# Designing a minibinder against a DUF306 protein

The target is a DUF306 domain-containing protein from Bacteroidota.

Target sequence: MQIALKLHLDNTIKINDMKMITMLGICVSTILLSCSANKKINVPAIPLYETKWALKKIHTDAGVENVQTKAFIRFVELNKSAGGNGSCNSFGSSITINNNEISFTGVFSTKMYCEEVQKTEDAYFKQLEKVTRFEIKGNTLSLYQGEKILLEFASE

Starting binder: NPIEEIDFPMDEKGARRALREVAEALLVVEEREAKVEDPGGPAGRAIKRIKSELLKRAMLISFWLEDNGLLDFPAAELVRALRAYLSQ

The predicted pose of the binder on its target:
Amino acid sequence: MQIALKLHLDNTIKINDMKMITMLGICVSTILLSCSANKKINVPAIPLYETKWALKKIHTDAGVENVQTKAFIRFVELNKSAGGNGSCNSFGSSITINNNEISFTGVFSTKMYCEEVQKTEDAYFKQLEKVTRFEIKGNTLSLYQGEKILLEFASE
Amino acid sequence: NPIEEIDFPMDEKGARRALREVAEALLVVEEREAKVEDPGGPAGRAIKRIKSELLKRAMLISFWLEDNGLLDFPAAELVRALRAYLSQ
Repeated sequence: MQIALKLHLDNTIKINDMKMITMLGICVSTILLSCSANKKINVPAIPLYETKWALKKIHTDAGVENVQTKAFIRFVELNKSAGGNGSCNSFGSSITINNNEISFTGVFSTKMYCEEVQKTEDAYFKQLEKVTRFEIKGNTLSLYQGEKILLEFASE
Repeated sequence: NPIEEIDFPMDEKGARRALREVAEALLVVEEREAKVEDPGGPAGRAIKRIKSELLKRAMLISFWLEDNGLLDFPAAELVRALRAYLSQ
């Protein structure tokens, strides 16, 4: 049973390898290039889930940091979780969502120290813990504590 | 609140092996979960906790691979695929 499970996992992980998705991705890329000129003013909301949200601004009592790191967040509906890159470390968190209300519970991350970006990462994680709701307008995801904006992201 | 820290080998071979090992462990835990007499009892709660920790680990490894250009697709899809597989 252990050996059969290991062989099955190896096949499943390899089947989920990007070779098949890469072939399909080539076709999709060609189609998207043909449609690139058709931008809508009143666009359907970009979905919270499955979008890569690049961190752009951190709002604190001291002011606004315009983020120049590669920090991002993704939301995973089935896991009720979120995660990505905090500037240095990979991170994740459990989330609860009800309509436009959201909270992050129990941030977890890898344990690296990156002197140049550690303050940005620390501020990012600190603000995530305070979040109570979100808004998506156009390509922008905004995370709030009540009416106070804390974090801004742009879709990629 | 201190951030929970999770370690794994942060190189391509080590990270892929660690992800495979987590997936294998999840299958074992799923099998044991199916045999628990009282899912709400102490054994059932312990198994759910182990499963949650393994899923956290799989998520971190997957996002690390994506961030380093080692996945051709979003890491969230890999995590979803692992969970969907384990639900069969």

Every structure described here, and every gain, loss or tie, is computed rather than measured.

1. What does F8V do in the binder's N-terminal loop? It ranks far better than the start and becomes the working design. Phenylalanine rests against target T110, whereas valine only grazes it, and binder L60 now reaches that threonine. The smaller side chain may make room for helix 2 to settle there.

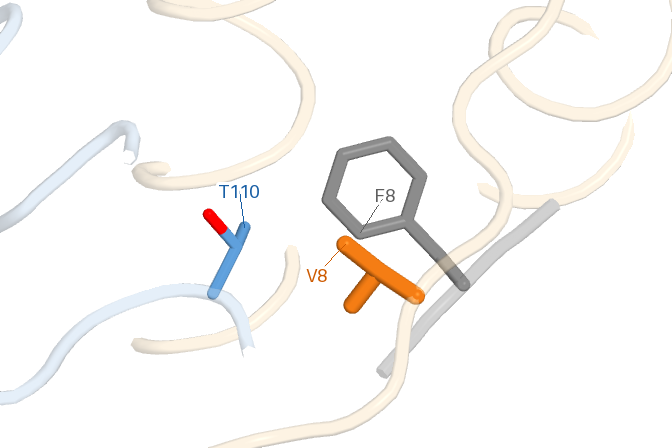
F8V beside target T110, with the old side chain in gray, the new one in orange and the target in blue. Here and below, any dashes link polar atoms that lie close in one sampled model; a bond that most other predictions lack is treated as absent in the text.

2. How do F63Y in helix 2 and R83Y in helix 3 fare together? The candidate outperforms the working design in silico, and both mutations are kept. Y63 preserves the aromatic ring's contacts with target F72, R74, G83 and G84, while Y83 adds target L78 to the existing N79 contact. That extra hydrophobic contact may help, but neither mutation can be credited alone.

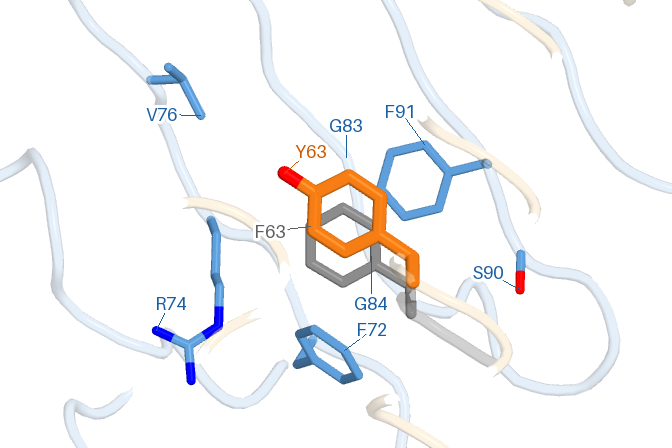
F63Y among target residues including F72, R74, G83 and G84.

3. Does I3M in the N-terminal loop matter? It is predicted to be neutral and is not kept. Methionine still meets target V107 and F125 but gives up F108, suggesting some latitude in which hydrophobic side chain covers this patch.

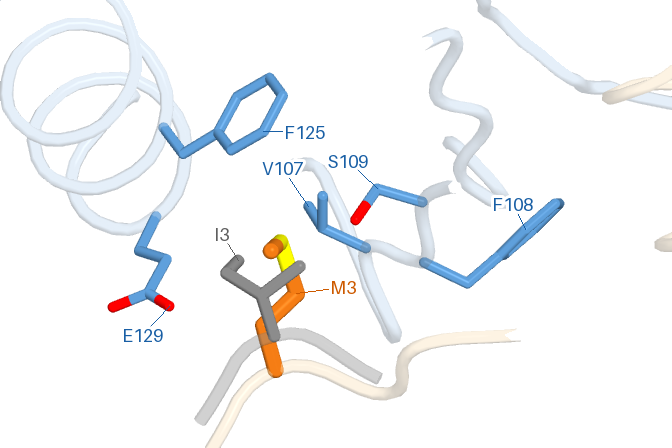
I3M with target V107, F108, S109, F125 and E129.

4. What about D67A in helix 2 with Y83L in helix 3? The pair ranks better and is carried forward. Alanine loses aspartate's hydrogen bond to target N85 but lies against both N85 and K70. Leucine only skims target L78 and N79, where tyrosine makes fuller contact. These changes do not readily explain the gain.

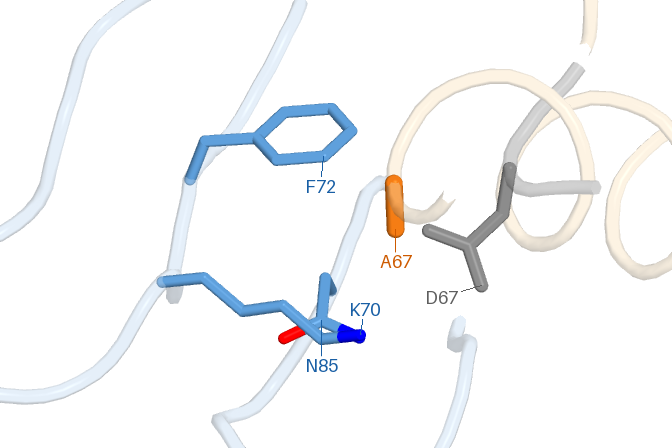
D67A with target K70, F72 and N85.

5. What happens with I6L in the loop and E77Q in helix 3? The candidate ties with the working design, which stays as it is. Like isoleucine, L6 touches target F108 and forms a backbone hydrogen bond with target S109. Position 77 trades a faint contact with target T12 for a fuller one with H8, without a net benefit.

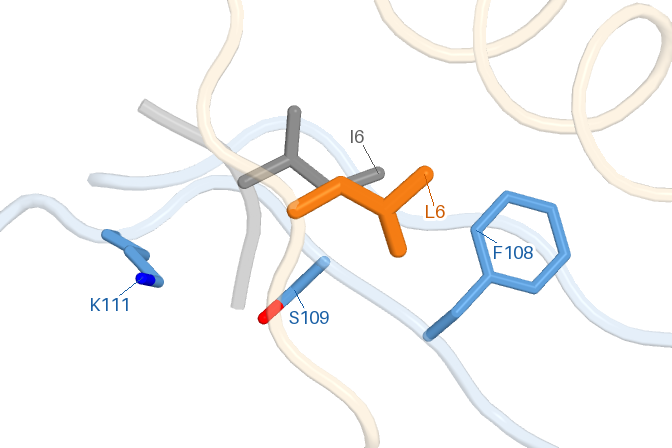
I6L with target F108, S109 and K111.

6. Do F73P and L83R, both in helix 3, change the ranking? Together they are predicted to be neutral, so this candidate is set aside. Proline drops a marginal contact with target T22. Where leucine only skims the surface, arginine lies against target V76 and hydrogen bonds to target N79 and S81. New hydrogen bonds do not guarantee a higher rank.

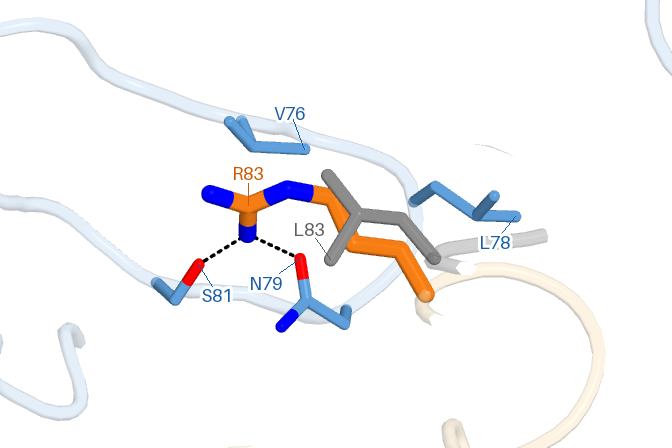
L83R with target V76, L78, N79 and S81.

7. How does the binder respond to I6Q in the loop plus L82M in helix 3? It underperforms in silico, and both are dropped. Q6 loses the contact with target F108 and the backbone bond to S109, M82 lets go of target L9, and the binder sits differently. Polar glutamine is plausibly a poor partner for the F108 ring, although either mutation could be responsible.

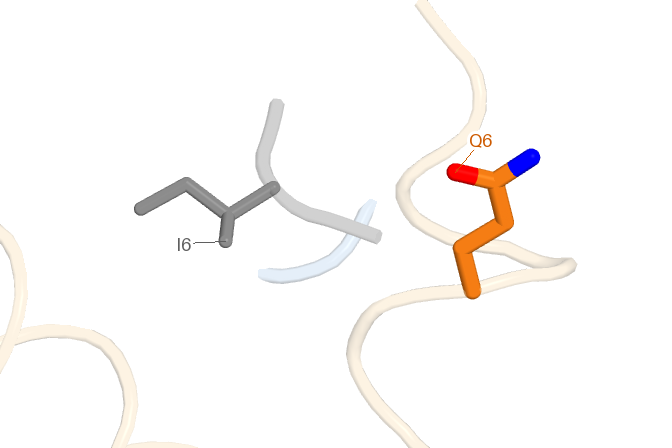
I6Q, with the old binder overlaid on the new pose and no target residue near enough to draw.

8. Where does the loop mutation M10Q land? It ranks about level with the working design and is not adopted. Methionine touches target T110 and M112, while glutamine keeps only M112, so the T110 contact from this position appears dispensable.

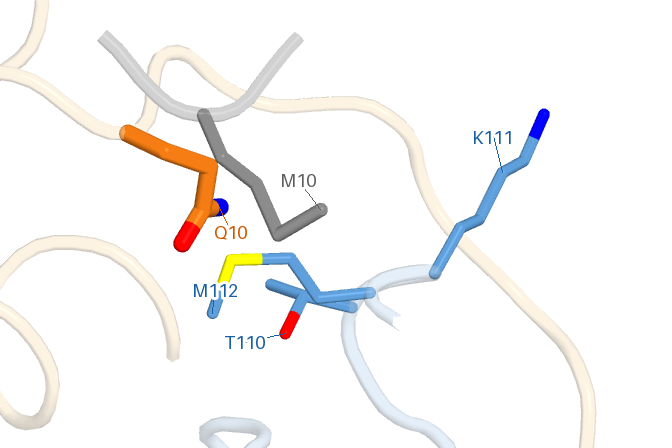
M10Q with target T110, K111 and M112.

9. What comes of combining I6R in the loop, E33Q in helix 1 and L60F in helix 2? The candidate ranks far worse and is discarded. R6 loses isoleucine's hold on target F108 and S109, and nearby binder I3 and E4 both lose target V107. Q33 gives up only a slight contact with target Q2, while F60 retains leucine's partners. The loosened loop is a likely cause, though the bulkier F60 may contribute.

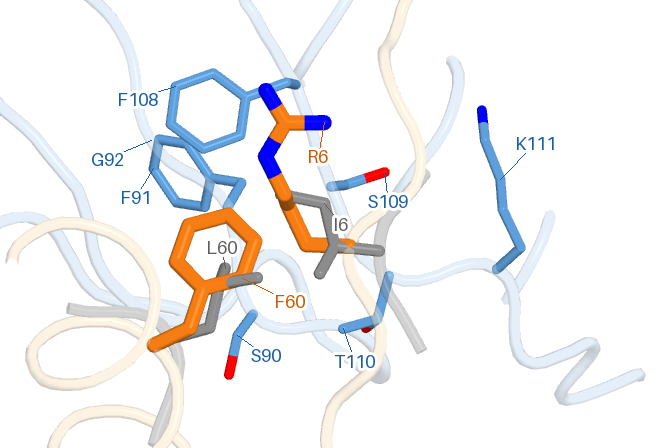
L60F and I6R with target residues including S90, F91, F108, S109 and T110.

10. What is the effect of R20Y in helix 1 with E66V in helix 2? The pair is predicted to be deleterious and is left behind. Y20 swaps a faint contact with target D17 for a fuller one with L9. V66 keeps target F72 but cannot form glutamate's salt bridge with target R74, and the binder shifts. Losing that charge pair is a plausible cause, though it is not tested alone.

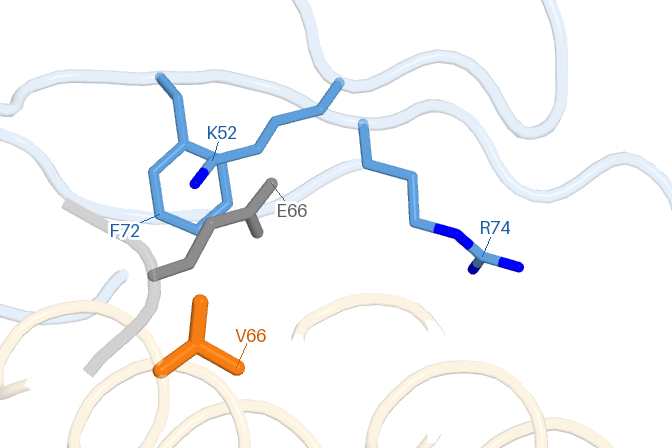
E66V with target K52, F72 and R74.

11. What if L26A in helix 1 joins F73P and L83R? This candidate ranks better, and all three mutations enter the working design. Leucine lies against target L9, whereas alanine just brushes target L5, which neighbouring binder L27 now contacts. P73 again makes no lasting contact, and R83 again hydrogen bonds to target N79 and S81. Since those two mutations are neutral as a pair in candidate 6, L26A makes the difference in this setting, perhaps by letting helix 1 sit closer.

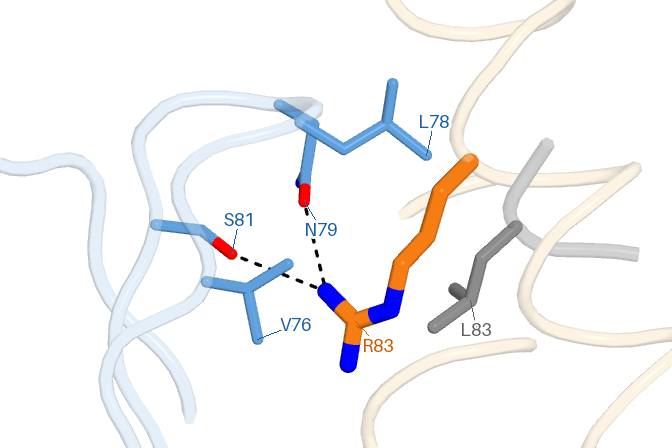
L83R beside target V76, L78, N79 and S81.

12. How do E30N in helix 1 and P74H in helix 3 compare with the working design? They are predicted to be neutral, and neither is kept. The shorter asparagine no longer reaches target Q2, and position 74 has no stable target contact as either proline or histidine. The Q2 contact seems to count for little.

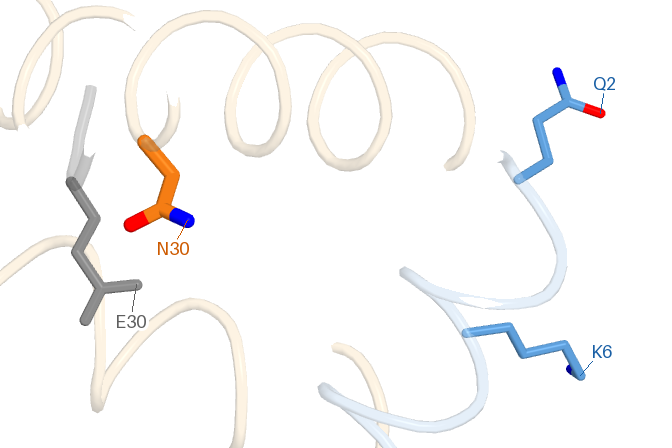
E30N with target Q2 and K6.

13. What follows from I6V in the loop, L60F in helix 2 and A84M in helix 3? The candidate underperforms in silico by a wide margin and is rejected. V6 loses target F108 and the backbone bond to S109, only grazing T110, and binder I3 and E4 lose contacts too. F60 keeps leucine's partners, while M84 touches target L78 less than alanine does. Valine may be too short to anchor the loop, but L60F, shared with candidate 9, is also suspect.

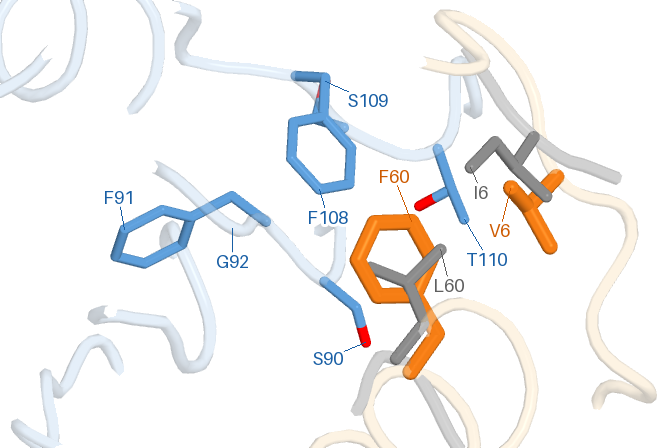
L60F and I6V with target residues including S90, F91, F108, S109 and T110.

14. Does K56L in helix 2 make a difference? It ranks far worse, so lysine stays. Both side chains lie against target F108, and the contacts do not explain the drop. Lysine's charge or longer reach may matter.

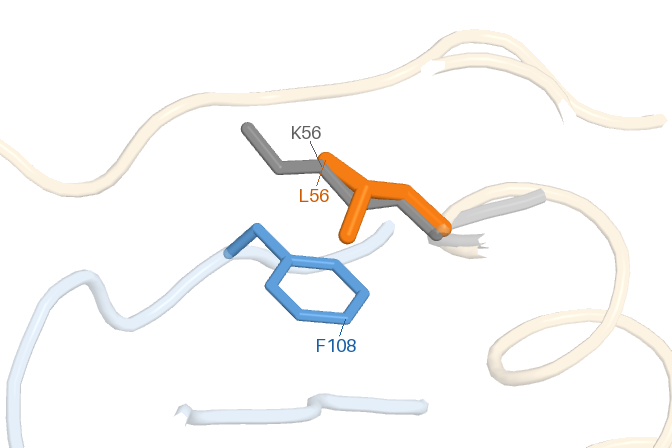
K56L beside target F108.

15. How do E5Q and M10N in the loop fare with R83M in helix 3? The candidate ranks about the same and is not adopted. Q5 retains target K111, and N10 keeps target M112 but loses T110, which binder V8 picks up as the binder shifts. M83 holds target V76 without arginine's hydrogen bonds to N79 and S81, suggesting that those bonds are optional.

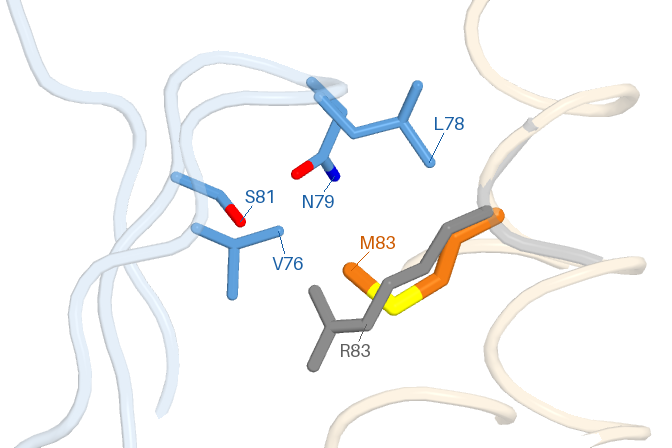
R83M with target V76, L78, N79 and S81, with the old binder overlaid on the new pose.

The best design overall is candidate 11, which differs from the start by F8V, L26A, F63Y, D67A and F73P, with position 83 back at its original arginine. It ranks far better than the start, and its interface is predicted with confidence.

Final binder: NPIEEIDVPMDEKGARRALREVAEAALVVEEREAKVEDPGGPAGRAIKRIKSELLKRAMLISYWLEANGLLDPPAAELVRALRAYLSQ

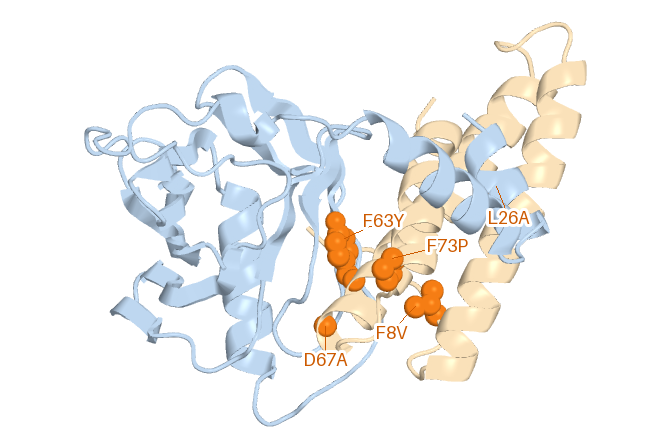
The final complex, with the target in pale blue, the binder in pale orange and the side chains that differ from the start as orange spheres.

The predictions favor a binder that surrounds target F108. In the binder's loop, that means a hydrophobic isoleucine or methionine at 3, isoleucine or leucine at 6, backbone hydrogen bonds from positions 4 and 6 to the target's V107 to S109 stretch, and valine over phenylalanine at 8. In helix 2, the top-ranked designs have lysine at 56, leucine at 60, an aromatic ring at 63 over target G83 and G84, and glutamate at 66 paired with target R74. In helix 1, a small residue at 26 is favored beside L27, which covers target L5 and L9. Binder positions 10 and 83 tolerate varied side chains.

The predictions argue most directly against leucine at 56. With less certainty, because these mutations come in combinations, they also disfavor a polar, charged or shorter side chain at 6, phenylalanine at 60, and removing the negative charge at 66.